Student: How can a nanobody grip a surface where small polar groups and exposed backbone lie among aromatic rings and charges of both signs? The target is a winged helix-turn-helix domain-containing protein from Bacteroidales.

Target sequence: MKALTIAENAGRIWRVLEETYTITSTQMMKRLELDDVAMFAAIGWLAREKKIFCCENRGECYISNKRPLDFFSFG

Starting nanobody: EVQLVESGGGVVQPGGSLRLSCVASRIDYTLDNVAWYRQTPGNQRDWLATIVNENFKNYADSVKGRFTVSRDNAKNTVYLQMNSLRPEDTALYYCRDNIYPYWGQGTLVTVSS

A model of the two together, with the target as the first chain:
Amino acid sequence: MKALTIAENAGRIWRVLEETYTITSTQMMKRLELDDVAMFAAIGWLAREKKIFCCENRGECYISNKRPLDFFSFG
Amino acid sequence: EVQLVESGGGVVQPGGSLRLSCVASRIDYTLDNVAWYRQTPGNQRDWLATIVNENFKNYADSVKGRFTVSRDNAKNTVYLQMNSLRPEDTALYYCRDNIYPYWGQGTLVTVSS
């Protein structure tokens, strides 16, 4: 996968995060029609740039461009 | 394609409660990541609450403790339970699917004596 493609997919993910507060990696893959390789390469790009917060909760990977609220408080 | 349909709006006295419902027009379409918004005339839509999945929910500070978002998987329905309603909660309420960004038509809530 070329670096330009990773950066383009990172941009698509970022635009979705600007309109959503939190989404899972599975939900993002459905929305953008990305396979897991393309999705996680682009997440790595954004994480390296310190533009996203990621966490795992109960086997789900959650993605946000804002600091996630306390998971313990919301469920 | 898919449309979202809100229901449950109406007229209620201050301090009262309402439960709004959000369903997809297709029975085979699963509602997972759904957000509720409200809008008064001349203003932008205000975010109220999001259910990301059954394990993760977020609320705006203005409704925290009064509103609860939930999902009934058997009915494929997302609910917004609104308690302790105030006149300033009067608005057109929308649900929106964050996976496939479809808007509903809205359901009107009027809180007045």
């Amino acid at each position: 996968m070329k670096a330009l493609t990773i950066a383009e997919n990172a941009g698509r993910i970022w635009r979705v995060l600007e309109e959503t507060y939190t989404i899972t990696s599975t939900q993002m893959m459905k929305r953008l029609e990305l396979d897991d390789v393309a999705m996680f390469a682009a997440i790595g790009w954004l994480a390296r740039e310190k533009k996203i917060f990621c966490c795992e909760n109960r086997g789900e990977c959650y993605i946000s461009n804002k600091r996630p609220l306390d998971f313990f408080s919301f469920g | 394609e898919v449309q979202l349909v809100e229901s449950g709006g109406g007229v209620v006295q201050p301090g009262g409660s309402l439960r709004l419902s959000c369903v997809a027009s297709r029975i085979d379409y699963t509602l997972d990541n759904v957000a509720w918004y409200r809008q008064t005339p001349g203003n932008q839509r205000d975010w109220l609450a999001t259910i990301v999945n059954e394990n993760f929910k977020n609320y705006a500070d203005s409704v925290k403790g009064r509103f609860t978002v939930s999902r009934d998987n058997a009915k494929n329905t997302v609910y917004l339970q609104m308690n302790s309603l105030r006149p300033e909660d009067t608005a057109l309420y929308y649900c929106r699917d964050n996976i496939y960004p479809y808007w509903g038509q809205g359901t009107l809530v009027t809180v007045s004596s």

Tutor: It has to replace the water around those groups with suitable partners while fitting the surface. All structures and binding effects here are computed, not measured. Numbering runs sequentially along each chain, not by an antibody scheme. Each candidate is made from, and compared with, the best design so far, called the template.

Student: In CDR3, R96 forms a salt bridge with target E19 near target R31, N98 touches target T20 and R31, and P101 rests on R31. In the model, do R96I, N98D and P101I together tighten or loosen the complex?

Tutor: They loosen it greatly, and no reliable pose emerges. Losing the salt bridge may matter, but the three effects cannot be separated.

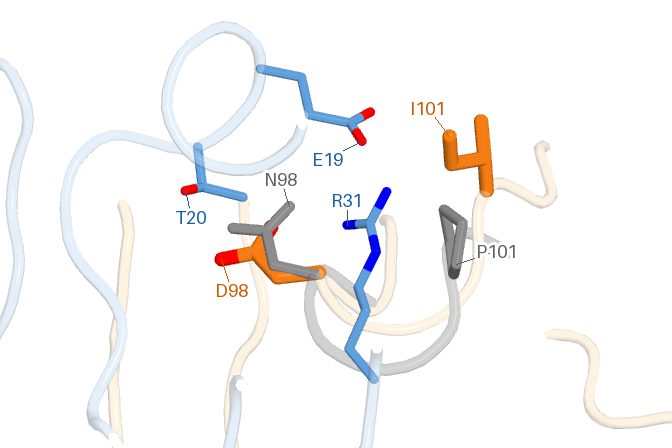
N98D and P101I overlaid on the earlier pose near target E19, T20 and R31, with old side chains gray, new ones orange and target residues blue. The close-ups each come from a single predicted structure, whose polar contacts are dashed; some don't hold up in repeat predictions, and the text doesn't count them.

Student: How does P101E alone look for predicted binding, replacing the proline against target R31?

Tutor: Unremarkable, with binding about unchanged. The glutamate pairs with R31 but also approaches target E19, so attraction and repulsion may cancel.

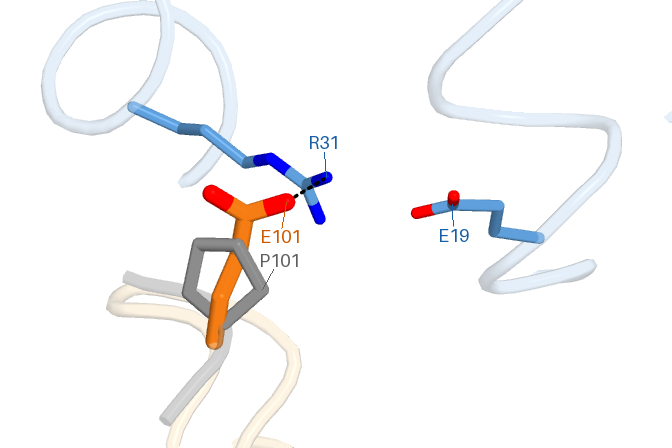
P101E with target E19 and R31.

Student: K57 in CDR2 only grazes target F74. Is K57T predicted to bind less or more avidly?

Tutor: About equally. Threonine makes no lasting contact, which suggests that this side chain contributes little.

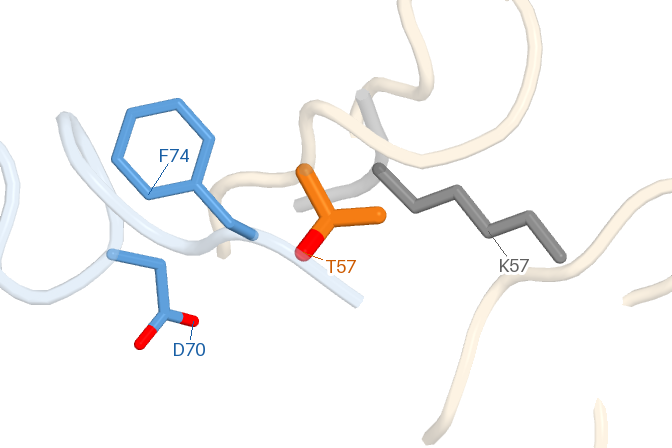
K57T with target D70 and F74.

Student: In CDR2, V52 lies against target T22 and Y62, and N53 hydrogen-bonds to Y62. Would V52I and N53F, plus N98Y beside target T20, bind better or worse in the model?

Tutor: Far worse, with no dependable placement. All three add bulk, so crowding is plausible, though none can be singled out.

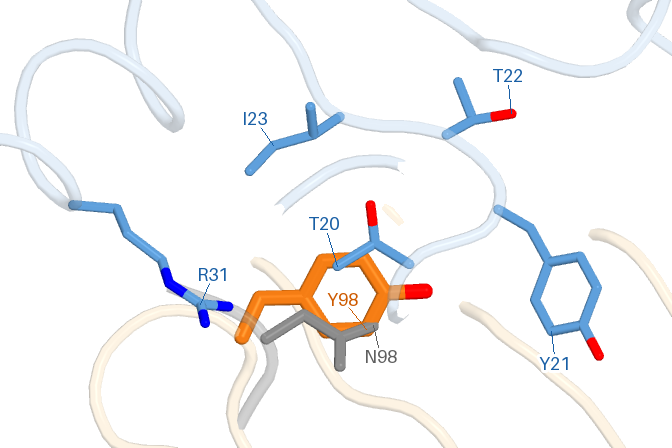
N98Y overlaid on the earlier pose near target T20, Y21, T22, I23 and R31.

Student: V52 also bonds to target Q27 through its backbone. Is V52H alone expected to gain or lose affinity?

Tutor: To lose a great deal, and the pose is uncertain. A larger, polar ring probably fits badly where valine meets T22 and Y62.

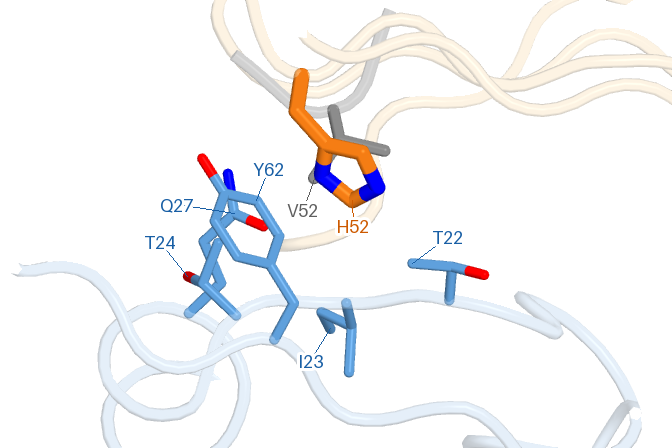
V52H with target T22, I23, T24, Q27 and Y62.

Student: N55 in CDR2 touches and hydrogen-bonds to target R58. Does N55Y tighten or loosen the modelled complex?

Tutor: It tightens it, so this candidate becomes the template. Tyrosine lies against R58, its backbone bonds to that of target G75, and binder I99 gains contacts with target K30 and R31. An aromatic face may suit arginine's flat, charged end.

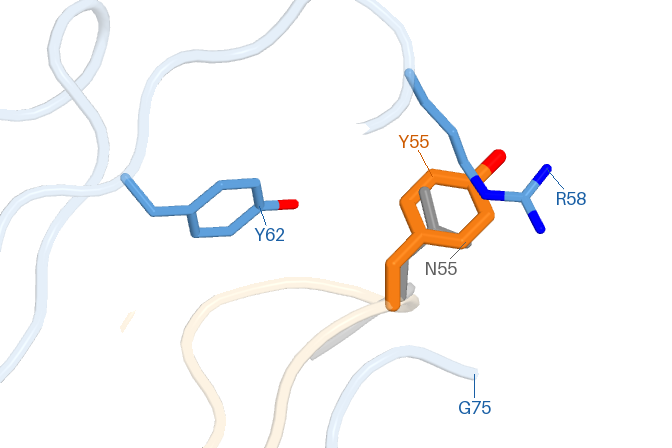
N55Y with target R58, Y62 and G75.

Student: Binder N58, also in CDR2, just brushes target T22. How does N58M look in the predictions?

Tutor: Promising: binding improves, and the template now carries N55Y and N58M. Methionine settles against T22, perhaps because its flexible, nonpolar chain can reach the threonine's methyl group.

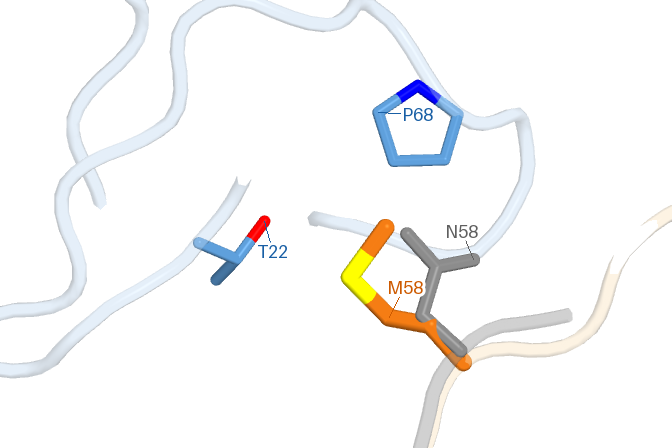
N58M with target T22 and P68.

Student: N53 rests on target Y62 and hydrogen-bonds to it. Is N53K predicted to bind less or more avidly?

Tutor: Less avidly. Lysine only skims target T24, Q27, E60 and Y62, and the neighboring binder contacts with Q27 shift or vanish. Here it seems to offer too little in return for the lost bond.

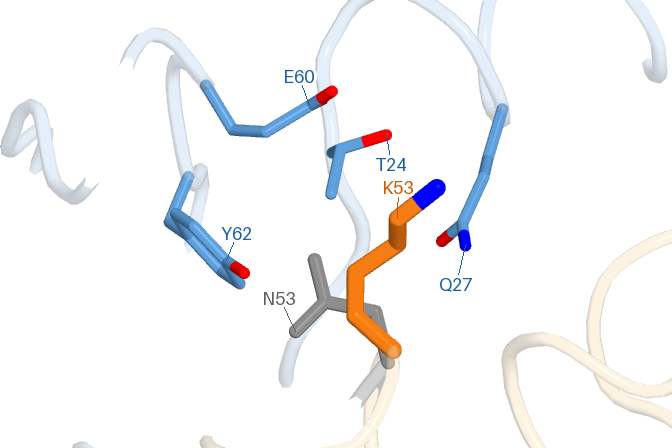
N53K with target T24, Q27, E60 and Y62.

Student: Y55 leans on target R58. Would Y55R be expected to bind better or worse?

Tutor: Worse. Arginine still touches R58, but brings like charges together, which probably hurts. It makes the backbone bond to target G75 too, so that bond alone seems insufficient.

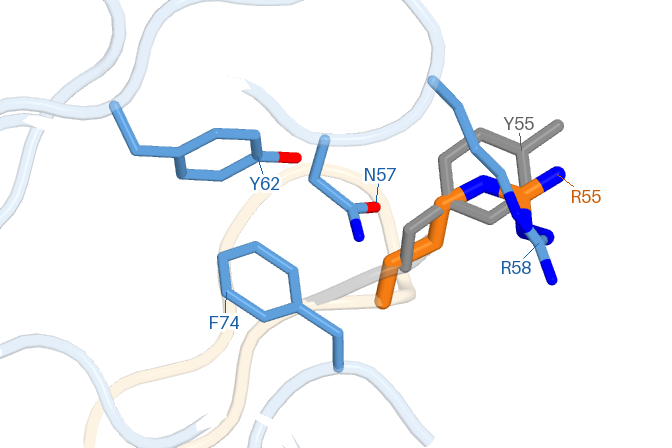
Y55R with target N57, R58, Y62 and F74.

Student: T50 in CDR2 has no stable contact with the target. Is T50Q computed to gain or lose affinity?

Tutor: Neither; affinity roughly holds, and the template stays. Glutamine reaches the backbone of target T22, but that hydrogen bond may only repay the cost of shedding water.

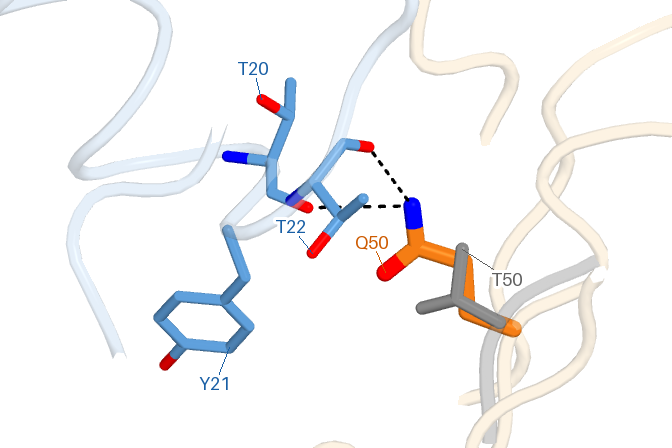
T50Q with target T20, Y21 and T22.

Student: Back at the tyrosine against target R58, does Y55I tighten or loosen the predicted complex?

Tutor: It loosens it. Isoleucine touches R58 and target F74, while binder D32, N33 and V52 lose contacts with target Q27. Nonpolar bulk apparently cannot stand in for the ring.

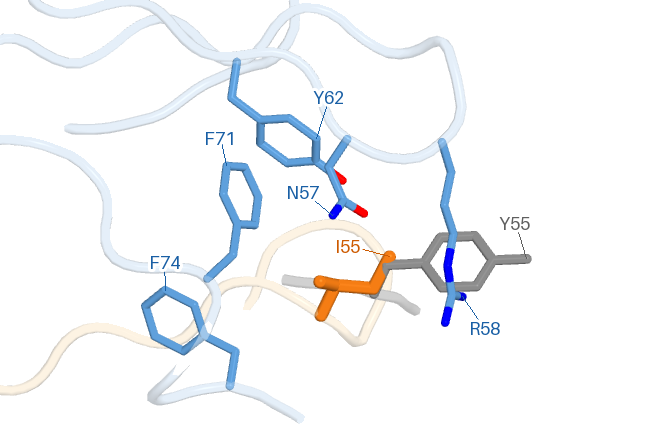
Y55I with target N57, R58, Y62, F71 and F74.

Student: F56 in CDR2 nestles among target T22, Y62 and F74. How does F56D look for modelled binding?

Tutor: Very poor; binding deteriorates sharply. Aspartate gains a salt bridge with target R58 and hydrogen bonds to target N57 and Y62, but gives up T22 and F74. Those polar bonds probably cannot make up for the ring's burial.

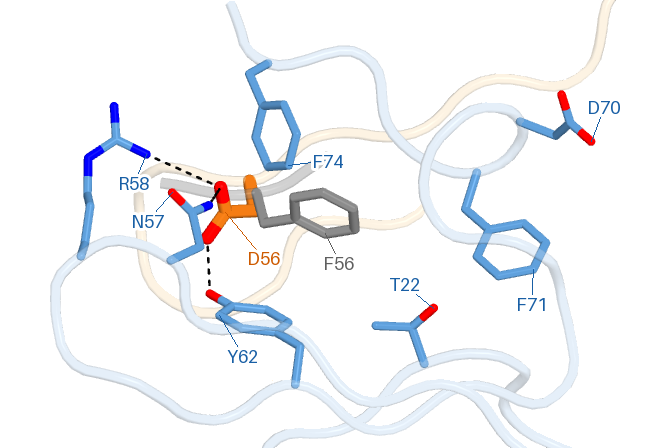
F56D with target T22, N57, R58, Y62, D70, F71 and F74.

Student: T50 lacks a stable partner, N53 bonds to target Y62, and N98 touches target T20. With T50Q, N53K and N98G together, is predicted binding less or more avid?

Tutor: More avid, and all three enter the template. Q50 bonds to target T22's backbone, K53 lies against target T24 and Y62, and G98 bonds through its backbone to T20. Separately, T50Q is neutral and N53K unfavorable. Glycine may let the loops settle differently, but it is never tested alone, so the credit belongs to the combination.

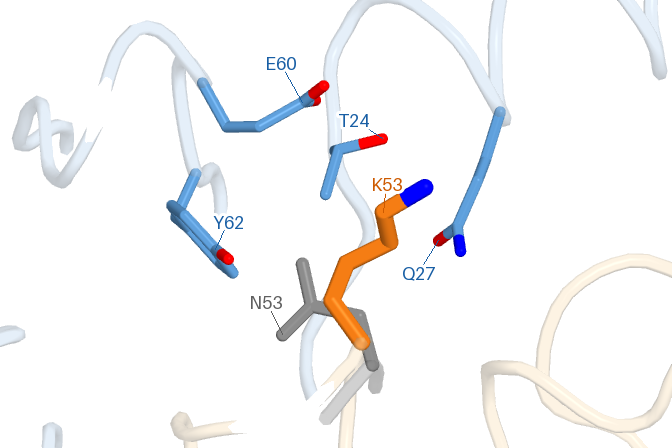
N53K with target T24, Q27, E60 and Y62.

Student: V52 still sits against target T22 and Y62. Would V52F bind better or worse in the model?

Tutor: Far worse, without a trustworthy pose. As with histidine, the ring probably needs more room than this spot offers.

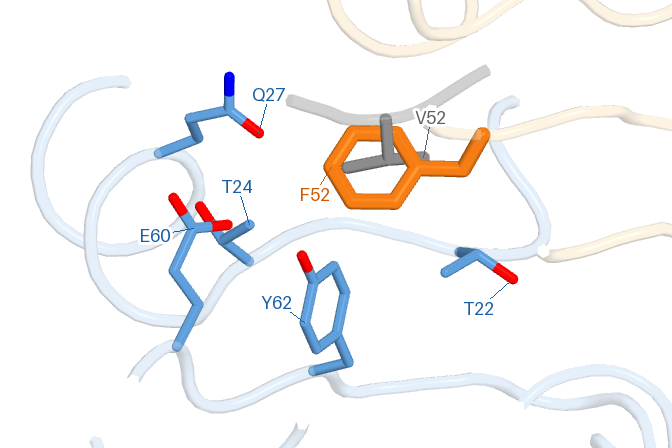
V52F with target T22, T24, Q27, E60 and Y62.

Student: Q50 now hydrogen-bonds to target T22's backbone. Is Q50I expected to gain or lose affinity?

Tutor: To lose heavily. Isoleucine hardly reaches target T20 and T22, and binder D32 and N33 lose bonds to target Q27 and T22. Threonine serves in earlier templates without Q50's bond, so the cause may be this wider disruption, or a dependence specific to the current template.

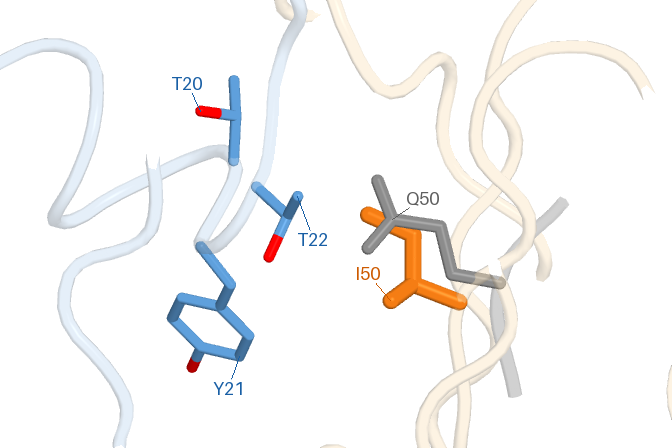
Q50I with target T20, Y21 and T22.

Student: D32 in CDR1 bonds to target Q27 through both backbone and side chain. Does D32Y tighten or loosen the computed complex?

Tutor: It loosens it greatly, leaving no credible pose. A bulky ring presumably cannot reproduce that compact polar pairing.

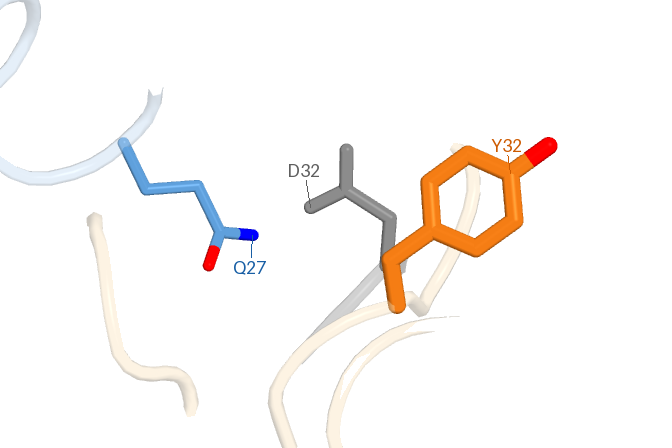
D32Y with target Q27.

Student: Which design is best overall?

Tutor: The one carrying T50Q, N53K, N55Y, N58M and N98G. It is predicted to bind far better than the start, with a confidently modelled interface.

Its sequence: EVQLVESGGGVVQPGGSLRLSCVASRIDYTLDNVAWYRQTPGNQRDWLAQIVKEYFKMYADSVKGRFTVSRDNAKNTVYLQMNSLRPEDTALYYCRDGIYPYWGQGTLVTVSS

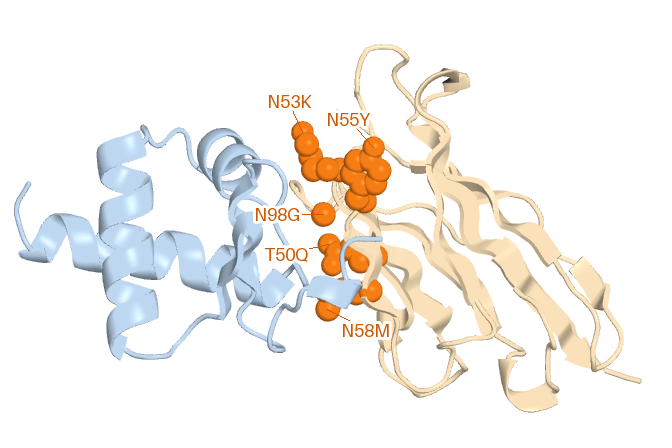
The whole final complex, with the target pale blue, the binder pale orange and side chains that differ from the start as orange spheres.

Student: What does this target want from a binder?

Tutor: The predictions favor a nonpolar center in CDR2: compact V52 against target T22 and Y62, aromatic F56 among Y62, L69 and F74, and tyrosine at 55 against target R58. Methionine at binder 58 helps, though its T22 contact is not evident in the final model.

Around that center, they favor polar partners: D32 and N33 for target Q27, and N33 and Q50 for T22's backbone. Q50, K53 and G98 are best kept as a set. R96 retains its salt bridge with target E19, although its contribution is never isolated.

They disfavor rings at binder 52 or 32, arginine or isoleucine at 55, aspartate at 56 and isoleucine at 50. A new salt bridge or hydrogen bond does not by itself improve predicted binding, especially when it costs existing packing.